# Editing a nanobody against the plasmid stabilization protein ParE

The starting design was a 120-residue nanobody (VHH) modelled against the plasmid stabilization system protein ParE from Aminicella lysinilytica. All structures and binding effects described here were computed, and none was measured.

Target sequence: MGKCSISFASPAKDDIMQIRTYISNVLKNKKAARDTIDIIERAVMSLSEMPERGRKVLDEDIDAQGIRFIIAGNFVIFFRIDAESIIIIRILHNKRNWRELLQGDSKQVKE

Starting binder: DVQLVESGGGLVQAGGSLGLSCAASGTLSLFYTMGWYRQAPGKQREMVATSSFSGSTNYADSAKGRFTISRDNAKNTVYLQMNSLKPEDTAVYYCNYESNRHYRGGGDYWGQGTQVTVSS

The two are predicted to dock like this:
């Protein structure tokens, strides 16, 4: 049975807020913002049962941190499994340079 | 644990308006639904309006067209604007927070309630 709790790192919370705000306010599409957030949440919740089905990132620096990912529409959800916890690290558009963004997190960027 | 602080209740004439607010604090999940329920004396608590984190809303038939729920995710606060109030709206209004138990901060939490009284 799944025992994993799910939590969000601060950058991931910021990511989801920016995604919602951008689609809703800049693109002026509140329905798409809602739909996008719902897709992301469903994908996150799917990890509670089988978190190890997430694929490992093919990068030695990032893979050494144990970062995995799953796909949610046009977004990639990056996460770690830590004992009985799933920690969502980032939620990034699949066309962004996520490698640089993830490396910034691993170097403890002050922002 | 999640704490909910309601405000904005009171006495108002029929046809008038009131705004309610509810701020959530403590160990909060990212994905949670907040809403307003009400209970008149001798009646069961009923849903009035809910707002999910994604922005989906749901209203009881009795509230549609008169009440508007809105949400400020940055402040973890939900608002209920009640217009065209009727004596039948008289009740204690409760704030609710609900999130999946698999999330840190998940669960089902309730405020203390705020009295709304609509006089004719």
């Amino acid at each position: 049975m799944g025992k994993c709790s799910i939590s969000f790192a601060s950058p991931a919370k910021d990511d989801i807020m920016q995604i919602r705000t951008y689609i809703s306010n800049v693109l002026k599409n509140k329905k798409a913002a809602r739909d996008t957030i719902d897709i992301i949440e469903r994908a996150v919740m799917s990890l509670s049962e089988m978190p190890e089905r997430g694929r490992k990132v093919l990068d030695e620096d990032i893979d050494a941190q144990g970062i995995r990912f799953i796909i949610a529409g046009n977004f990639v959800i990056f996460f770690r499994i830590d004992a009985e916890s799933i920690i969502i690290i980032r939620i990034l558009h699949n066309k962004r340079n996520w490698r640089e963004l993830l490396q910034g997190d691993s170097k403890q960027v002050k922002e | 644990d999640v704490q909910l602080v309601e405000s904005g209740g009171g006495l108002v004439q029929a046809g008038g308006s009131l705004g309610l607010s509810c701020a959530a604090s403590g160990t909060l999940s990212l994905f949670y639904t907040m809403g307003w329920y009400r209970q008149a004396p001798g009646k069961q608590r009923e849903m009035v309006a809910t707002s999910s984190f994604s922005g989906s809303t749901n209203y009881a038939d009795s509230a549609k067209g008169r009440f508007t729920i809105s949400r400020d995710n940055a402040k973890n606060t939900v608002y209920l604007q009640m217009n065209s109030l009727k004596p039948e709206d008289t009740a204690v209004y409760y704030c609710n927070y609900e999130s999946n138990r698999h999330y840190r901060g998940g669960g089902d939490y309730w405020g203390q309630g705020t009295q709304v009284t609509v006089s004719s």

Numbering runs sequentially along each chain, not by an antibody scheme. In CDR1, binder Leu30 lay against target Phe8 and Ile16, and Phe31 against Phe8 and Glu41. In CDR2, Phe53 met the target's helical Ile16, Met17 and Ile37, while Ser54 hydrogen-bonded to target Asp38.

CDR3 ran beside a target strand, with the backbones of His102 and Arg104 hydrogen-bonded to that of target Ile6. Between them, Tyr103 rested on target Ile6, Phe8 and Met45 and hydrogen-bonded to Glu41. This binder served as the first working design, and each mutant was made from the best design so far.

## Mutant 1: positions 31 and 103

Following the edits of phenylalanine 31 to leucine and tyrosine 103 to phenylalanine, the target was predicted to be bound far more weakly. No reliable binding pose emerged. Both binder residues had touched target Phe8 and Glu41, so losing a ring at one position and a hydrogen-bonding hydroxyl at the other may have weakened a shared patch.

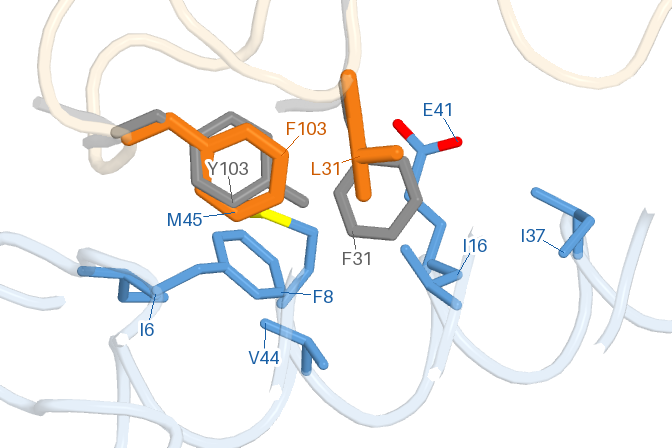
The edits to Leu31 and Phe103 near target Phe8, Glu41 and Met45, with old side chains gray, new ones orange and target residues blue. Throughout, dashed lines are the polar contacts of just the one model drawn; the description keeps to bonds found in a majority of the models.

## Mutant 2: positions 53 and 104

The binder carrying phenylalanine 53 to glutamine and arginine 104 to lysine underperformed the working design in predicted binding. Lys104 kept the backbone bond to target Ile6 and the contact with Ser7. Gln53, however, gave up target Ile16, Met17 and Ile37 and only grazed Arg20. A polar amide covers such hydrocarbon poorly, making this the likelier cause, although binder Phe31 newly reached Ile37.

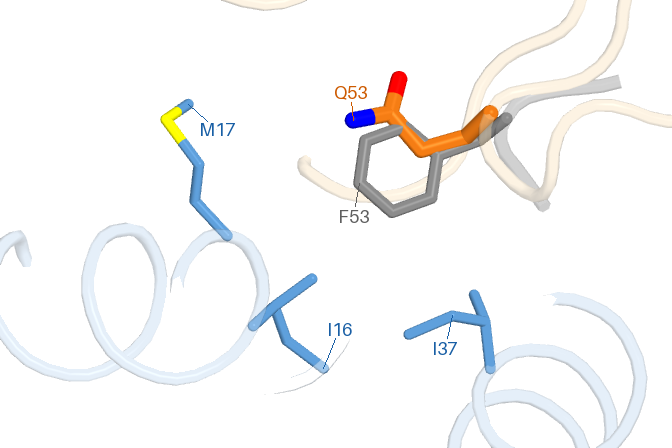
Phenylalanine 53 to glutamine, with target Ile16, Met17 and Ile37.

## Mutant 3: positions 54 and 55

The mutant with serine 54 to alanine and glycine 55 to arginine was expected to lose affinity. Ala54 still touched target Arg34 and Ile37 but had no hydroxyl to bond with Asp38. Arg55 placed a positive charge near target Arg20, which the glycine had only brushed. Either the missing bond or the repulsion could have been responsible.

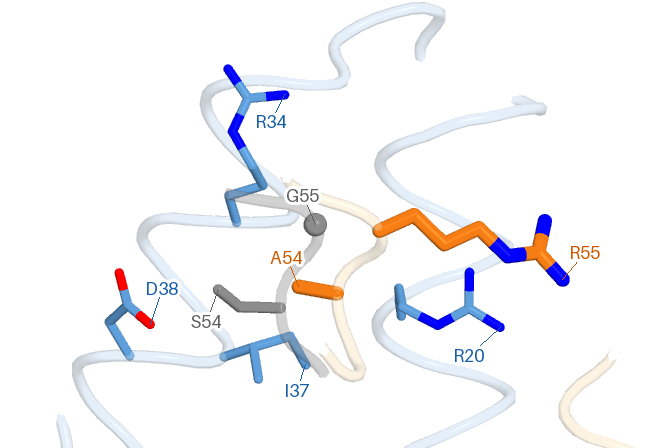
The edits to Ala54 and Arg55, with target Arg20, Arg34, Ile37 and Asp38.

## Mutant 4: positions 31 and 53

Introducing phenylalanine 31 to serine and phenylalanine 53 to leucine greatly decreased predicted affinity. The mutant could not be placed on the target with confidence. The two rings had covered target Phe8, Ile16, Met17 and Ile37, and smaller side chains probably left too much of that nonpolar surface bare.

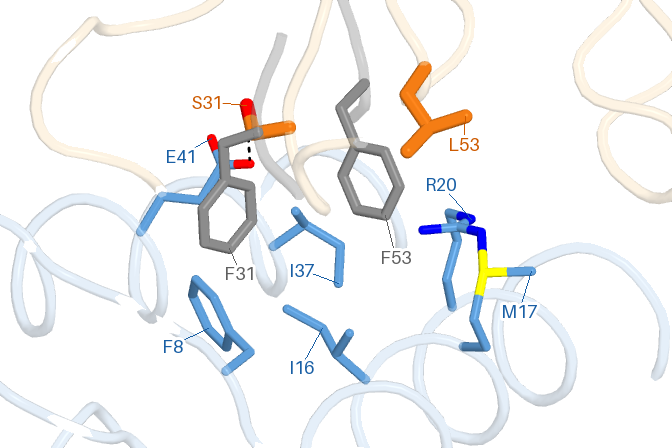
The edits to Ser31 and Leu53, with target Phe8, Ile16, Met17, Ile37 and Glu41.

## Mutant 5: positions 30 and 54

After leucine 30 to serine and serine 54 to glycine, modelled binding was far poorer. Its geometry was uncertain. The edits removed a hydrophobic side chain from target Phe8 and Ile16 along with the hydroxyl that bonded to Asp38, and their separate costs were unknown.

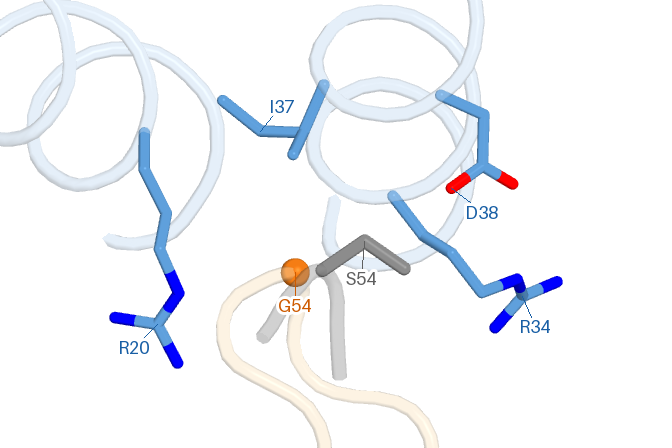
Serine 54 to glycine, with target Arg20, Arg34, Ile37 and Asp38.

## Mutant 6: positions 54 and 103

With serine 54 to aspartate and tyrosine 103 to isoleucine, the binder fell far short of the working design in predicted binding. No dependable complex was obtained. Aspartate would face target Asp38 with a like charge, while isoleucine would lack the broad ring that had spanned target Ile6, Phe8 and Met45.

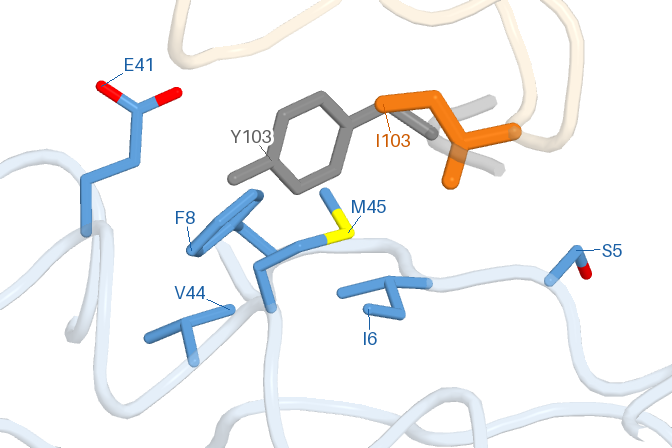
Tyrosine 103 to isoleucine, laid onto the earlier design's pose, with target Ile6, Phe8, Glu41 and Met45.

## Mutant 7: positions 53 and 103

The mutant combining phenylalanine 53 to isoleucine with tyrosine 103 to arginine was predicted to lose much of its affinity. Its position on the target was unresolved. Arginine might in principle pair with target Glu41, but it would bring a charge among Ile6, Phe8 and Met45. Binder position 53 also lost its ring, which may have added to the cost.

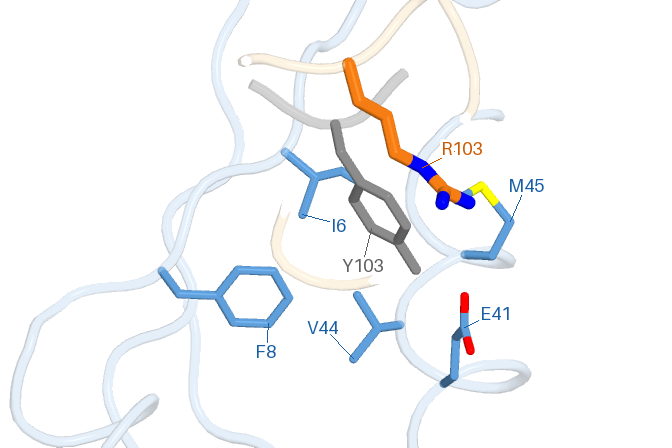
Tyrosine 103 to arginine, laid onto the earlier design's pose, with target Ile6, Phe8, Glu41 and Met45.

## Mutant 8: positions 54 and 56

Introducing serine 54 to phenylalanine and serine 56 to aspartate sharply lowered computed affinity. The model settled on no trustworthy pose. Phenylalanine could not hydrogen-bond to target Asp38. Binder Ser56 had only skimmed target Arg34, and an aspartate there might have been repelled by Asp38 despite that nearby positive charge.

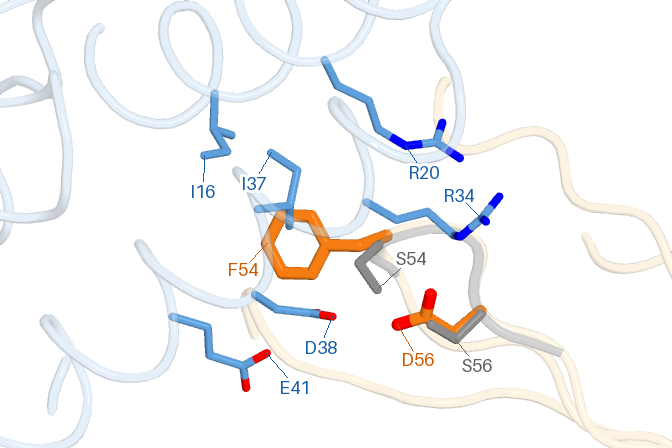
The edits to Phe54 and Asp56, laid onto the earlier design's pose, with target Arg34, Ile37 and Asp38.

## Mutant 9: positions 102 and 103

Following histidine 102 to arginine and tyrosine 103 to phenylalanine, the target was predicted to be bound about as well as before. Arg102 preserved the backbone bond to target Ile6 and the contacts with Met45 and Ser48. Phe103 lost the bond to target Glu41 but kept its nonpolar neighbours and added Val44.

The hydroxyl therefore seemed dispensable in this setting. That cast suspicion on Leu31 in mutant 1, though Arg102 could have masked a cost here. The working design was retained.

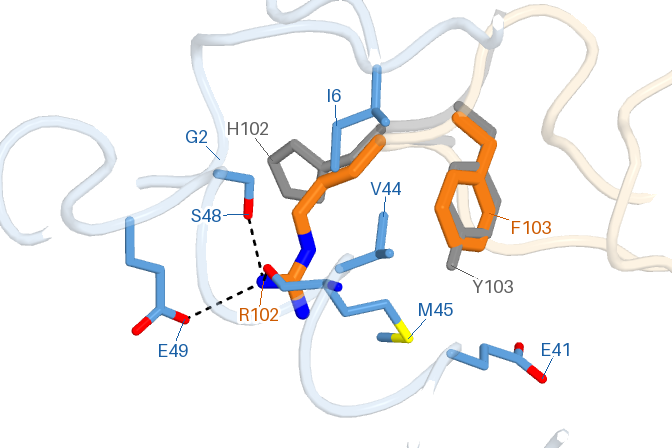
The edits to Arg102 and Phe103, with target Ile6, Glu41, Val44, Met45 and Ser48.

## Mutant 10: positions 55 and 103

The binder carrying glycine 55 to serine and tyrosine 103 to arginine performed far below the working design in modelled binding. As in mutant 7, no credible pose was found. The shared arginine suggested that the site at target Ile6, Phe8 and Met45 preferred a ring, although losing a flexible glycine could also have mattered.

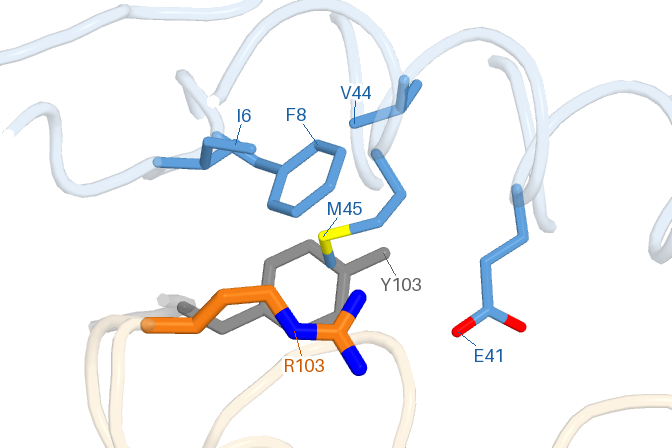
Tyrosine 103 to arginine, laid onto the earlier design's pose, with target Ile6, Phe8, Val44 and Met45.

## Mutant 11: positions 54 and 100

The mutant with serine 54 to tryptophan and asparagine 100 to threonine was expected to lose a great deal of affinity. Its contacts could not be assigned reliably. Tryptophan was probably a poor substitute for the small hydrogen-bond donor beside target Asp38, and branched threonine may have disturbed the contact that binder Asn100 had made with target Met45.

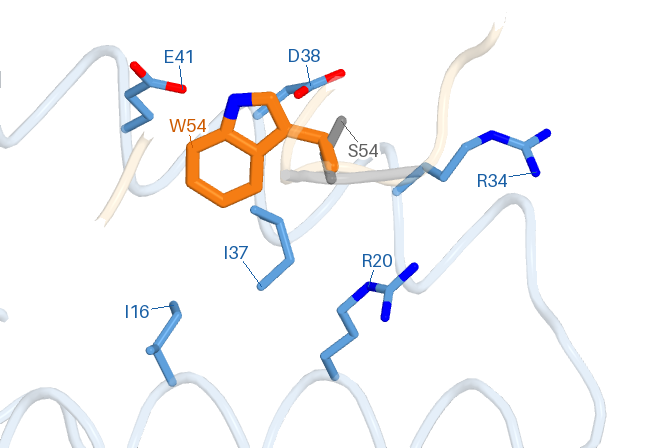
Serine 54 to tryptophan, laid onto the earlier design's pose, with target Arg34, Ile37 and Asp38.

## Mutant 12: positions 54 and 104

Introducing serine 54 to tyrosine and arginine 104 to glutamine decreased predicted affinity. Gln104 retained the contacts with target Ile6 and Ser7. Tyr54 lay against target Arg34 and Ile37, so a large ring could be accommodated, but its distant hydroxyl made no bond to Asp38. That loss offered the simplest explanation, though the removal of arginine's charge could have contributed.

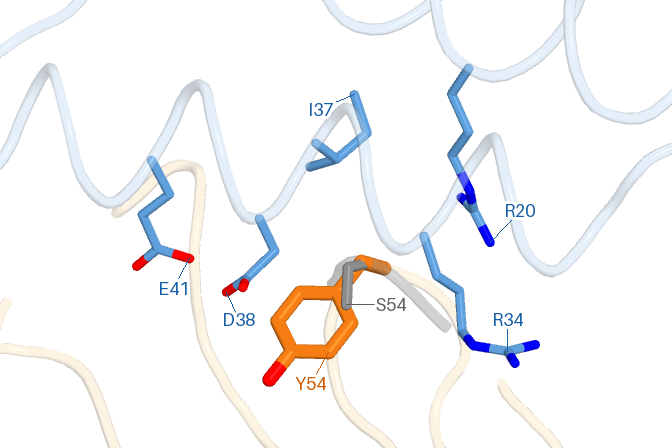
Serine 54 to tyrosine, with target Arg34, Ile37 and Asp38.

## Mutant 13: positions 56 and 102

After serine 56 to arginine and histidine 102 to arginine, the target was predicted to be bound more tightly. Arg56 reached much farther than serine, lying against target Arg34 and Asp38 and forming salt bridges with Asp35 and Asp38. Arg102 kept the histidine's contacts and added target Lys3.

Each arginine approached a like charge, Arg34 or Lys3, which was evidently tolerated. The salt bridges were a plausible source of the gain, but neither edit was tested alone. This mutant became the working design.

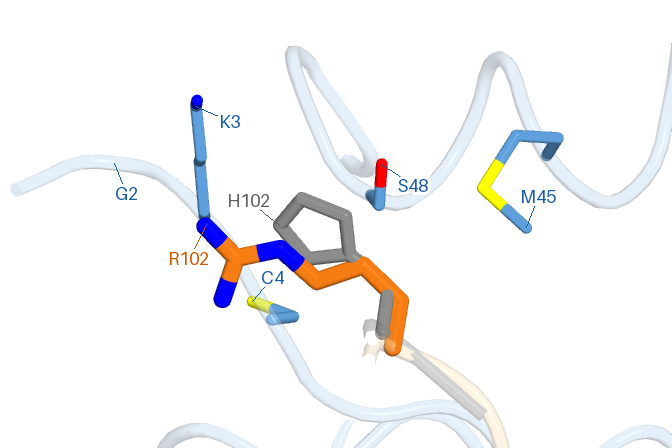
Histidine 102 to arginine, with target Lys3, Cys4, Met45 and Ser48.

## Mutant 14: positions 31 and 103

With phenylalanine 31 to tyrosine and tyrosine 103 to glycine, the binder greatly underperformed the new working design in predicted binding. No well-defined complex resulted. Glycine would leave the hollow at target Ile6, Phe8 and Met45 empty, while Tyr31 would add a polar group near Phe8, Ile16 and Glu41. The missing ring seemed the more drastic change.

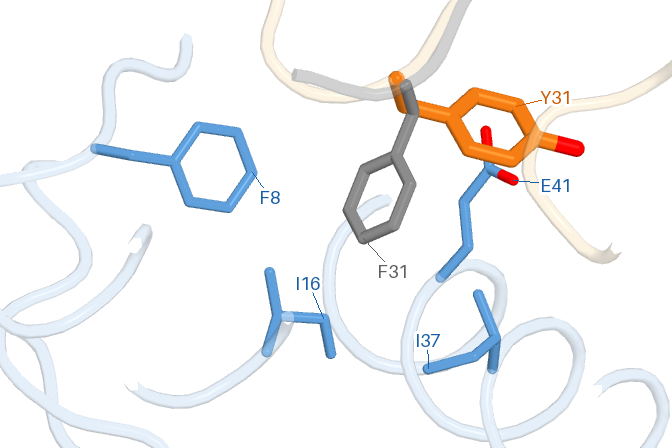
Phenylalanine 31 to tyrosine, laid onto the earlier design's pose, with target Phe8, Ile16, Ile37 and Glu41.

## Mutant 15: positions 103 and 104

The mutant with tyrosine 103 to phenylalanine and arginine 104 to glycine was predicted to lose affinity. Phe103 again traded the bond to target Glu41 for contact with Val44. Gly104 kept its backbone bond to target Ile6 but no longer touched Ser7. Glycine may have loosened this strand pairing. However, the working design also had Arg102, so the lost hydroxyl could have carried a cost hidden in mutant 9.

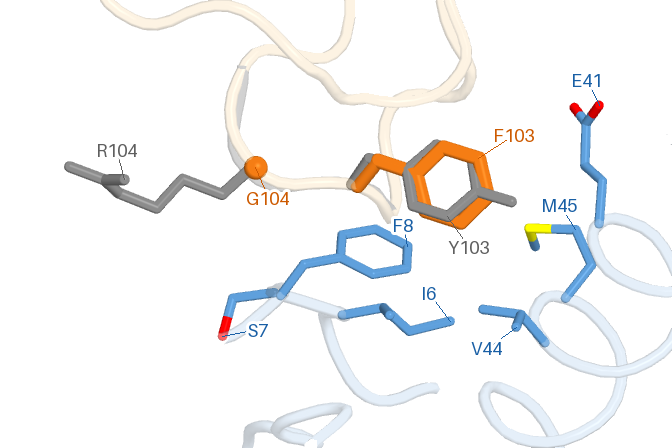
The edits to Phe103 and Gly104, with target Ile6, Ser7, Phe8, Glu41 and Val44.

## Mutant 16: positions 29 and 54

Introducing serine 29 to alanine and serine 54 to asparagine increased predicted affinity. Binder position 29 made no lasting target contact in either form. Asn54 stayed against target Arg34 and Ile37 and, unlike the earlier replacements that could be placed, kept the hydrogen bond to Asp38, as suits an uncharged donor.

Elsewhere, binder Phe31 gained target Ile37, while Arg56 lost its salt bridge to Asp38. These shifts did not clearly explain the gain. Both edits entered the working design.

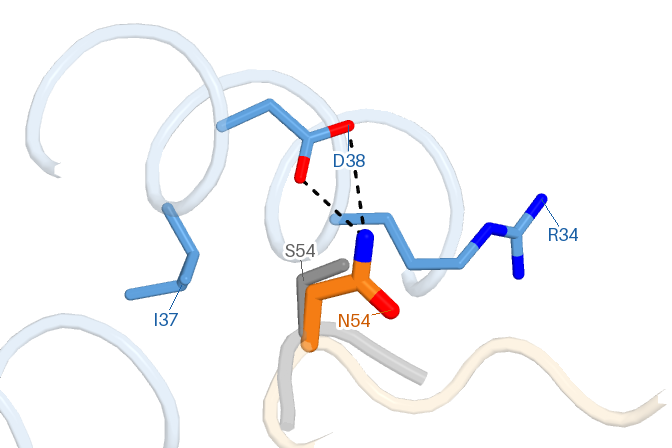
Serine 54 to asparagine, with target Arg34, Ile37 and Asp38.

## Mutant 17: positions 30 and 32

Following leucine 30 to isoleucine and tyrosine 32 to asparagine, the target was expected to be bound better. Ile30 kept target Phe8 and Ile16 and exchanged Lys13 for Met17, a more hydrophobic partner. Binder Phe53 gained contact with target Arg20, and Arg102 left Ser48.

The branched isoleucine may have fitted the nonpolar surface more closely. Position 32 had no steady contact before or after, but could have altered the loop's shape. Both edits were carried forward.

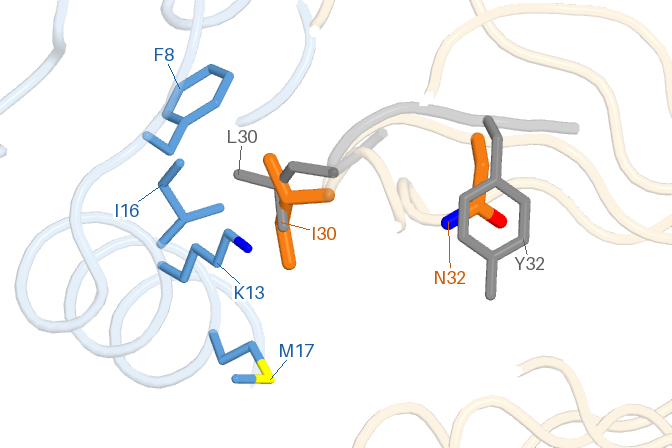
The edits to Ile30 and Asn32, with target Phe8, Lys13, Ile16 and Met17.

## Mutant 18: positions 53 and 102

The binder carrying phenylalanine 53 to tryptophan and arginine 102 to serine fell far below the working design in predicted binding. Trp53 kept target Ile16, Met17, Arg20 and Ile37, including a backbone hydrogen bond to Arg20. Ser102 held target Ile6 and Met45 but lost Lys3.

Binder Ile30 also lost target Met17, perhaps crowded by the larger ring, while Arg56 regained its salt bridge to Asp38. These modest changes did not account for so large a drop. The working design stood.

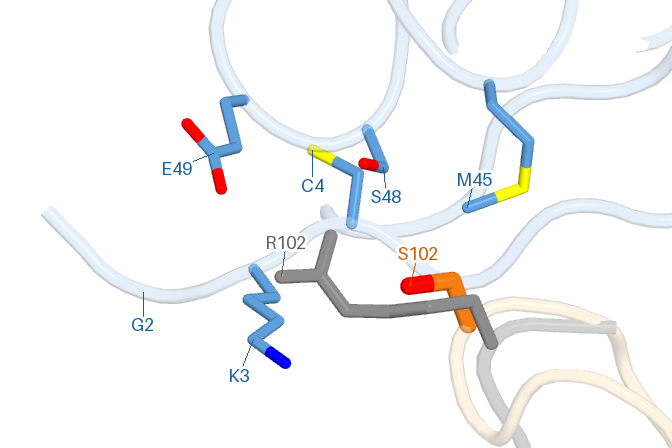
Arginine 102 to serine, with target Lys3, Cys4, Met45 and Ser48.

## The final design

The best design was mutant 17, which carried Ala29, Ile30, Asn32, Asn54, Arg56 and Arg102. It was predicted to bind far better than the starting design, with a confidently modelled interface.

Final binder: DVQLVESGGGLVQAGGSLGLSCAASGTLAIFNTMGWYRQAPGKQREMVATSSFNGRTNYADSAKGRFTISRDNAKNTVYLQMNSLKPEDTAVYYCNYESNRRYRGGGDYWGQGTQVTVSS

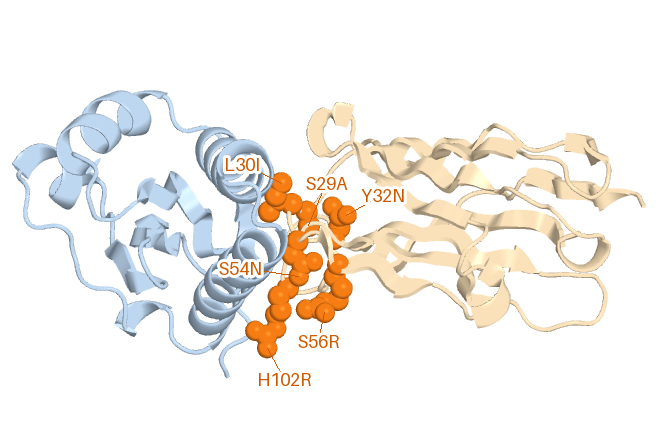
The whole final complex, with the target pale blue, the binder pale orange and side chains that differ from the start as orange spheres.

## What this target wants from a binder

The predictions favored hydrophobic cover for target Ile6, Phe8, Ile16, Met17, Ile37 and Met45. It came from binder Ile30, Phe31, Phe53 and Tyr103, with Asn100 also touching Met45. Every mutant replacing Phe31 or Phe53 fared worse, even with another aromatic residue. Position 103 appeared to need a ring, with tyrosine safer than phenylalanine.

Beside target Asp38, the predictions favored a compact, uncharged hydrogen-bond donor at binder position 54, either asparagine or serine. Arginine at 56 accompanied a gain, although its salt bridges did not persist in the final model. Along the target strand, the favored arrangement paired the backbones of binder Arg102 and Arg104 with Ile6, while their side chains touched target Lys3 and Ser7 respectively.

Because all edits came in pairs, these preferences remain inferences. The predictions argued against small or polar replacements in the hydrophobic patch, acidic or aromatic residues at 54, replacing Gly55, and shortening the side chains at 102 and 104 to serine or glycine.